Variants of a minibinder against a Janthinobacterium HPt domain

The target was an HPt domain-containing protein from Janthinobacterium.

Target sequence: MPAYRHIDPAVLFQATGHDLEMFRTLSQTYLDTSPAMFAHVEQAVRGGVAQAIVHSCHTLRGTVALLGASALVARLAELEHLVRHHGMAAAGWLDETAALVDAVALEVRRSMLDYTGAQA

Starting binder sequence: MEFLRRVLERLKRTPPEAWQEAIAEASEEADRLFDNAEDYEDPEEARAEGFIFYLLYGPYLPPVPLDDKRAARSAIELLDRLV

Modelled complex:
């Protein structure tokens, strides 16, 4: 059974200096704020506003990189690159990316249990 | 965490009415930390600082900036514990 398919919690844990309380707090903060961050991406894509797409994708990409979410990082970078070269999101990009964001969030929740449960 | 300390110190001296502008100005450096982390002495720390900044204060940036000073104050308290 693979531990994590979409994230690498060791990346965030190392960034906290191996502080479990801080790891849990930052993970929970990600869960609390990421819906709004992705909503900004959705609004920008639906509005077709290139500068808003680039900015919102850049912000979210940096955030999810520290989760070790390589596939999501790549998706956001791809759209950012496409928009800079006068392109637009492909049909289905929002739906596919939303599913990946949901999968990442599920694994973040699981990592919080795994890391704090191991201490118990 | 030199960047996050500067953000914390600035927000402590900034009246709440000006926090949104201060956060927006700080976001320019946070973007460079994400995008140009390899130019920094410790690229992993640079990316971590950018992540933590956007995690805490991303909701206060355009296009949909929140005007919730209680939430912003709570984020300052969390930042104070981090640094």
């Amino acid at each position: 059974m693979p531990a994590y398919r979409h994230i690498d919690p060791a990346v965030l844990f190392q960034a906290t200096g191996h502080d479990l309380e801080m790891f849990r707090t930052l993970s929970q903060t990600y869960l609390d704020t990421s819906p709004a961050m992705f909503a900004h991406v959705e609004q920008a894509v639906r509005g077709g506003v290139a500068q808003a797409i680039v900015h919102s994708c850049h912000t979210l990409r940096g955030t999810v990189a520290l989760l070790g979410a390589s596939a999501l990082v790549a998706r956001l970078a791809e759209l950012e690159h496409l928009v800079r070269h006068h392109g637009m999101a492909a049909a289905g990009w929002l739906d596919e990316t939303a599913a990946l964001v949901d999968a990442v969030a599920l694994e973040v929740r699981r990592s919080m249990l795994d890391y704090t449960g191991a201490q118990a | 965490m030199e960047f996050l300390r500067r953000v914390l110190e600035r927000l402590k001296r900034t009246p709440p009415e000006a926090w949104q502008e201060a956060i927006a100005e700080a976001s320019e450096e946070a973007d460079r930390l994400f995008d140009n982390a390899e130019d920094y002495e410790d690229p992993e720390e640079a990316r971590a600082e950018g992540f933590i900044f956007y995690l805490l204060y991303g909701p206060y940036l355009p296009p949909v900036p929140l005007d919730d000073k209680r939430a912003a104050r709570s984020a300052i308290e969390l930042l104070d514990r981090l640094v």

Every structure and outcome described here was predicted computationally, and none was measured.

The first variant carried L55I in the binder's third helix, where Leu55 lay against the target's Leu26, Thr29 and Tyr30. It ranked about level with the starting design, which was retained. Ile55 touched Thr29 and Thr63 of the target, apparently trading one set of nonpolar contacts for a comparable one.

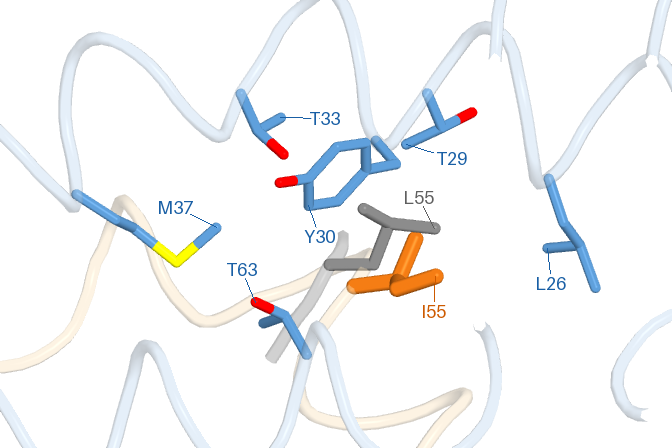
L55I beside target Leu26, Thr29, Tyr30 and Thr63, with the old side chain in gray, the new one in orange and target residues in blue. Only one of the repeated predictions is pictured each time, with dashes for its possible hydrogen bonds; the text counts only contacts that most of the models share.

A48L, in the same helix, replaced an alanine that only grazed the target's Leu66. The modelled interface improved greatly, and this became the best design so far. Leu48 reached both Ala15 and Leu66 of the target, probably covering a hydrophobic patch that a methyl group left open. In the binder's second helix, Phe34 also gained contacts with target Arg61 and Ala65, and Asp35 formed a hydrogen bond to target His58.

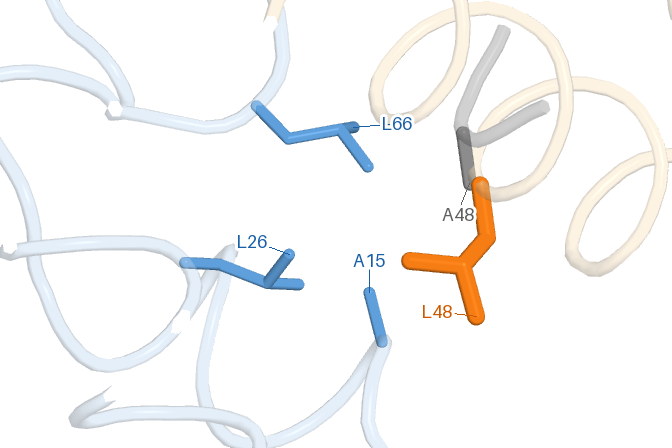
A48L with target Ala15, Leu26 and Leu66.

With Leu48 in place, D35E lengthened the binder aspartate that bonded to the target's His58. Predicted binding was essentially unchanged, so Asp35 stayed. Glu35 formed a salt bridge with target Arg61, while binder Asp31 and Tyr54 took over hydrogen bonding to His58. The two polar arrangements seemed roughly interchangeable.

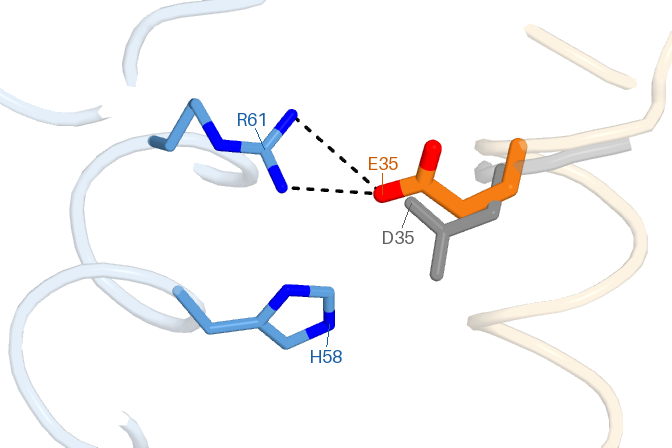
D35E near target His58 and Arg61.

The next variant paired L48M with F51Y. Binder Leu48 had touched target Ala15 and Leu66, and binder Phe51 had nestled among target Leu12, Leu26, Thr63, Leu66 and Leu67. The pair ranked far lower than the best design so far. Met48 kept only Ala15, and Tyr51 met just Ala65 and Leu66 on the target. Burying a hydroxyl among leucines is costly and may have displaced the ring, although neither mutation was tested alone.

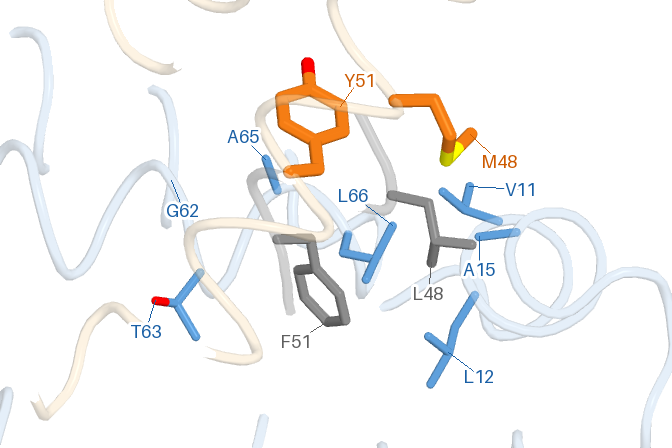
L48M and F51Y with target Leu12, Ala15, Ala65 and Leu66.

Y54I and L61K changed a third-helix tyrosine lying across the target's Thr59, Gly62 and Thr63, and a loop leucine that brushed Thr59. This variant was a much poorer predicted binder. Ile54 retained only Thr59, Lys61 found no lasting partner, and the binder shifted on the target. A flat ring may cover the shallow surface at a helical glycine better than a branched side chain does, but the added charge could also have contributed.

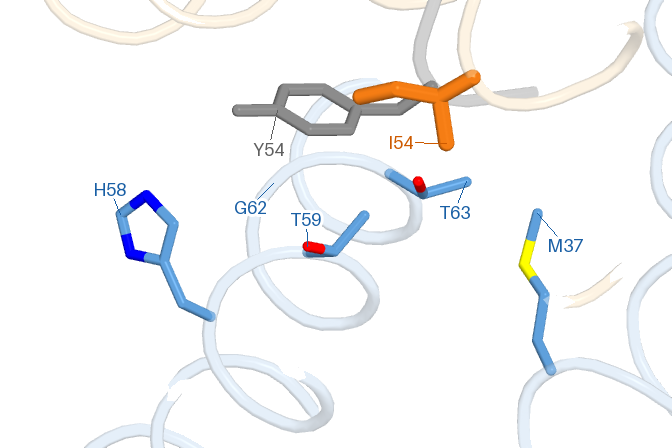
Y54I facing target Thr59, Gly62 and Thr63.

P62Y replaced a binder loop proline that made slight contact with the target's His55. It was computed to be unfavorable. Tyr62 reached target His40, His55, Ser56 and Thr59, yet binder Phe34 and Asp35 lost target His58, which bonded instead to binder Asp31 and Tyr54, and binder Leu48 lost target Leu66. The new contacts seem to have come at the expense of established packing.

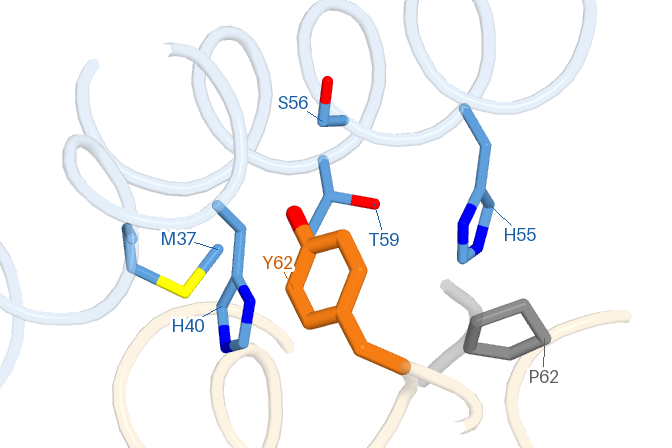
P62Y among target His40, His55, Ser56 and Thr59.

R6A, L56P and L82F came together. In the binder, Arg6 had no regular target partner, Leu56 skimmed target Thr29, and Leu82 in the fourth helix rested on target Met22 and Leu26. The variant ranked far lower and could not be placed reliably on the target. Proline lacks the backbone NH that a helix uses for hydrogen bonding, making L56P a plausible contributor, but the three effects could not be separated.

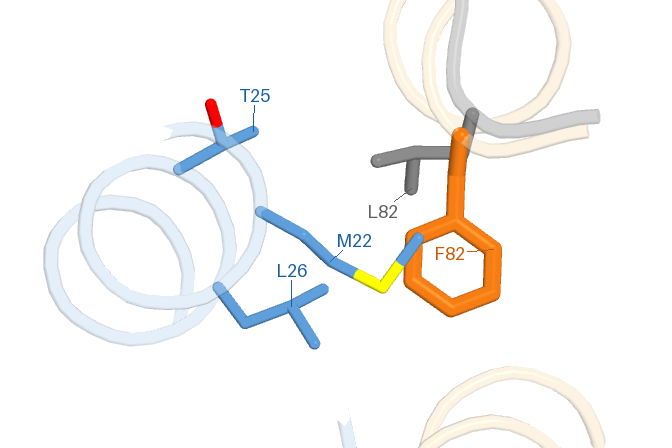
L82F near target Met22, Thr25 and Leu26, with the variant superimposed on the earlier design's pose.

L55N put a polar amide where binder Leu55 now touched the target's Leu26, Tyr30 and Thr63. The ranking hardly moved, and leucine was kept. Asn55 lost Leu26 but still met Tyr30 and Thr63, hydrogen bonding to the backbone of Thr63 and, through its own backbone, to target Thr33. Those bonds may have offset the lost hydrophobic contact.

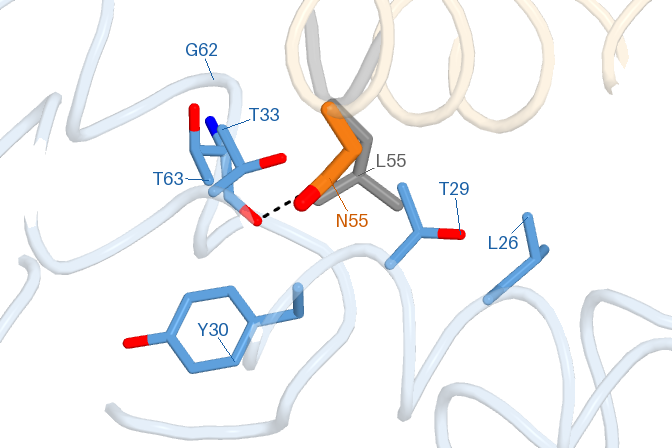
L55N with target Leu26, Tyr30, Thr33 and Thr63.

Another variant combined L55Y, P62N and L78Q. Besides the same leucine, it altered the binder proline near target His55 and a fourth-helix leucine resting on target Thr25 and Thr29. The combination was predicted to diminish binding sharply. No dependable binding arrangement emerged, so the cause was uncertain, though crowding by Tyr55 and the loss of a nonpolar side chain at position 78 were both possible.

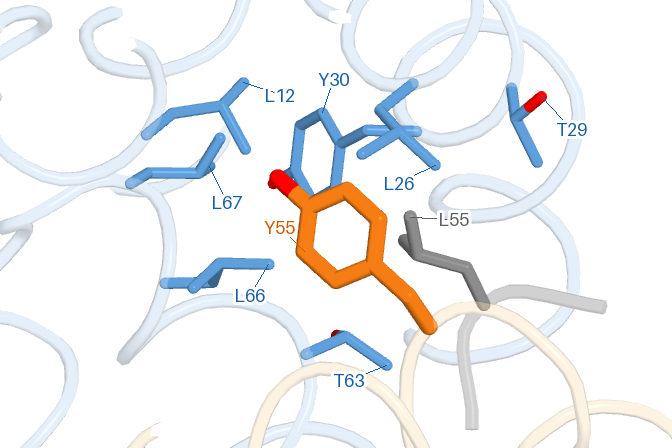
L55Y with target Leu26, Tyr30, Thr63 and Leu67.

L55F and P63W enlarged binder Leu55 and a loop proline that touched the target's Ala52. The result ranked far below the best design so far, again with no trustworthy placement. Both variants with a ring at position 55 thus fared badly, which suggested limited room there, although each carried other mutations.

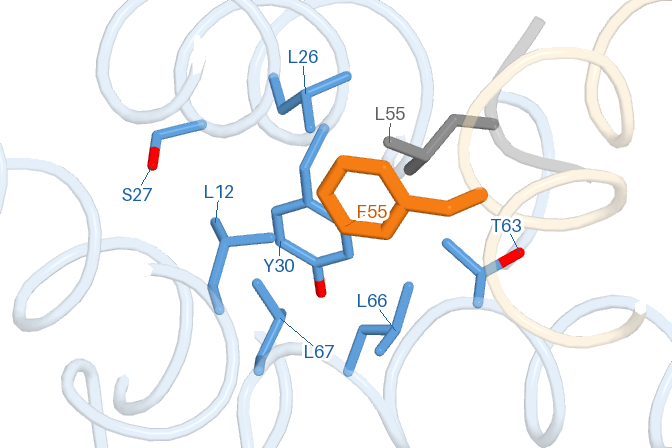
L55F with target Leu12, Leu26, Tyr30 and Thr63.

F51Y and Y54S changed two binder rings, Phe51 in the target's leucine cluster and Tyr54 over target Thr59, Gly62 and Thr63. The modelled interface deteriorated severely. Tyr51 met target Gly62, Ala65 and Leu66, once more leaving most of the leucines, while Ser54 made only glancing contacts. Binder Phe34 and Leu48 also lost packing. The original rings probably helped seat this whole face of the binder.

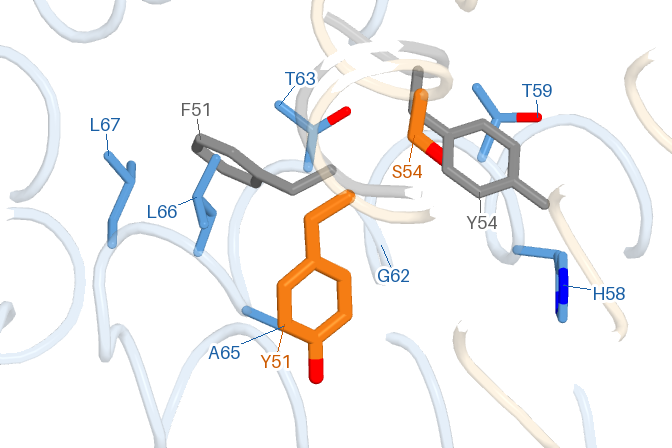
F51Y and Y54S against target Thr59, Gly62, Thr63, Ala65 and Leu66.

D80E lengthened an aspartate in the binder's fourth helix that had no persistent contact with the target. The variant ranked lower. Glu80 had no target partner either, and binder Leu48 lost its contact with target Leu66. How this conservative mutation produced that change was unclear.

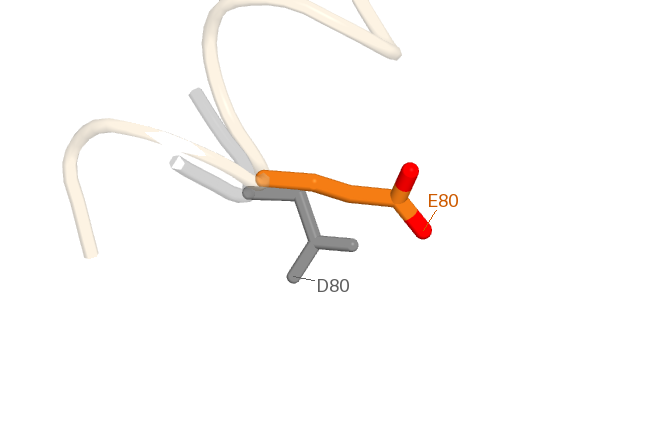
D80E, with no target residue near enough to draw.

Y40A, L56P and V64F were tried next. Binder Tyr40 sat in a loop with no stable target contact, Leu56 brushed target Thr29, and the loop residue Val64 touched target His40. The set was computed to be unfavorable. Ala40 stayed unengaged, Pro56 grazed target Thr29 and Thr33, and Phe64 still reached only His40. Binder Pro59 gained target Ala36, but Tyr54 and Leu82 lost target Thr59 and Leu26, respectively, perhaps because the new proline distorted the third helix.

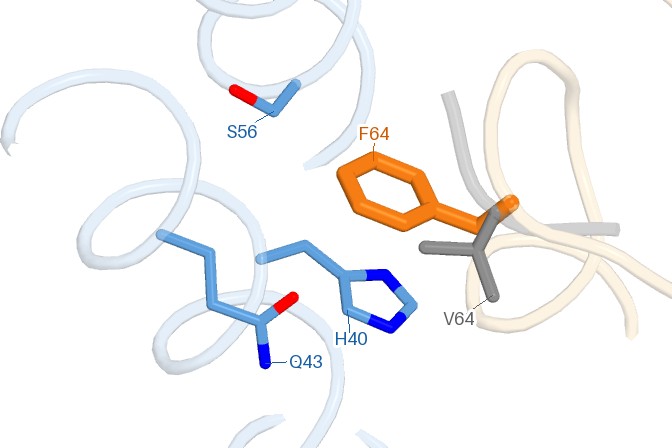
V64F near target His40, Gln43 and Ser56.

Q20L and V64Y replaced a second-helix glutamine that did not engage the target and the same valine on target His40. This variant was a better predicted binder and became the best design so far. Leu20 made no lasting contact, whereas Tyr64 lay against target His40, Gln43 and Ala44 and formed a backbone hydrogen bond to His40. Binder Pro59 also gained target Ala36. The tyrosine's wider reach was the likelier explanation, though an indirect effect of Leu20 could not be excluded.

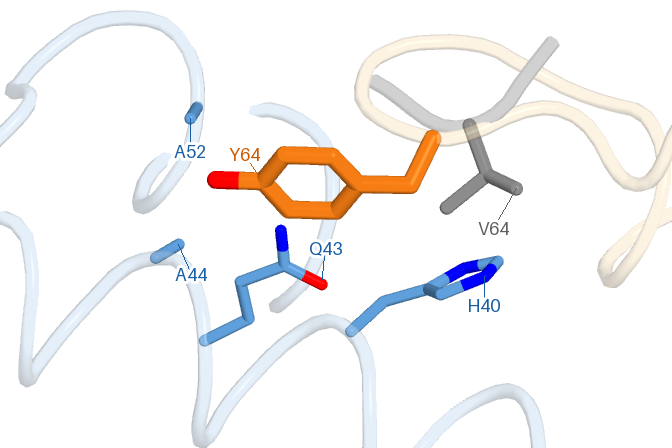
V64Y beside target His40, Gln43 and Ala44.

L55I was then made in the design carrying Q20L, A48L and V64Y. Here binder Leu55 touched target Leu26, Thr29, Tyr30 and Thr63, with a backbone hydrogen bond to target Thr33. The variant ranked higher and was carried forward. Ile55 kept the same partners, and binder Tyr54 lost target Thr59, so the contacts did not explain the gain. Since L55I had been neutral in the starting design, its value apparently depended on the surrounding sequence.

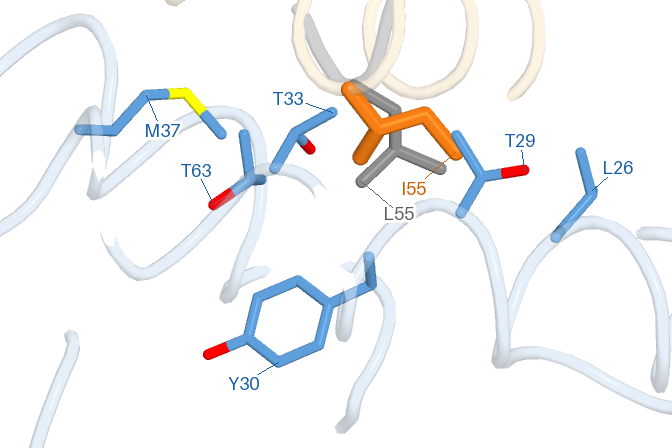
L55I with target Leu26, Thr29, Tyr30, Thr33 and Thr63.

G50A and Y57F in the binder's third helix were combined with A72I in the fourth, all at positions without sustained target contact. Together they were predicted to boost binding, and all were kept. None of the new residues engaged the target, though binder Tyr54 regained target Thr59 and binder Pro59 lost target Met37. Alanine favors a helix more than glycine does, and the other two might have improved internal packing, but no single mutation could be credited.

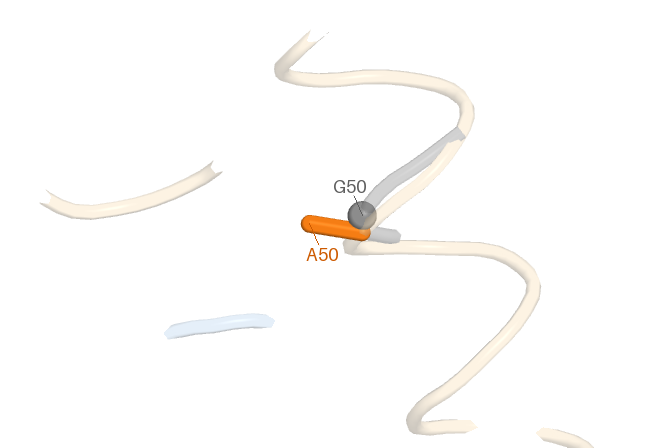
G50A, with no target residue close enough to show.

This last variant was the best overall. It carried Q20L, A48L, G50A, L55I, Y57F, V64Y and A72I, ranked far higher than the start, and had a confidently predicted interface.

Final binder sequence: MEFLRRVLERLKRTPPEAWLEAIAEASEEADRLFDNAEDYEDPEEARLEAFIFYILFGPYLPPYPLDDKRAIRSAIELLDRLV

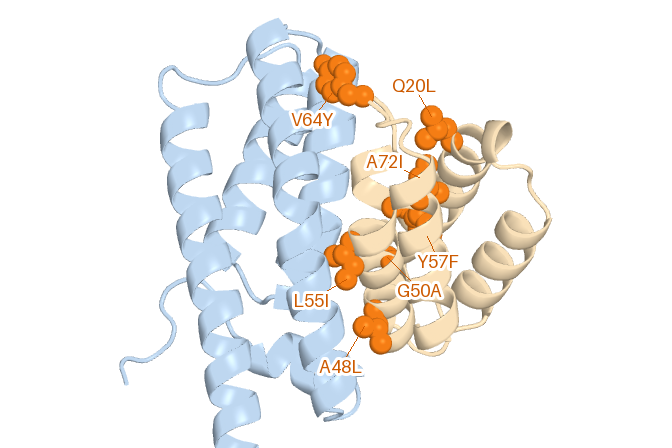
The final complex, with the target in pale blue, the binder in pale orange and side chains that differ from the start as orange spheres.

Against this target, the predictions favored a largely hydrophobic third helix on the binder. That meant leucine at 48 to reach target Ala15 and Leu66, phenylalanine at 51 in the leucine cluster, tyrosine at 54 over target Gly62, and a medium-sized residue at 55, preferably isoleucine in the final setting. Around this core, binder Phe34 and an acidic residue at 35 served target His58 and Arg61, binder Leu78 and Leu82 covered target Thr29 and Leu26, and binder Tyr64 extended the interface from target His40 to Gln43 and Ala44.

The predictions disfavored tyrosine at binder position 62 and glutamate at 80. On the weaker evidence of combined mutations, they also argued against a hydroxyl on the ring at 51, removing the ring at 54, adding a ring at 55 and placing proline at 56. Several lower-ranking variants lost the contact between binder position 48 and target Leu66, so the predictions favored adding contacts while preserving that packing.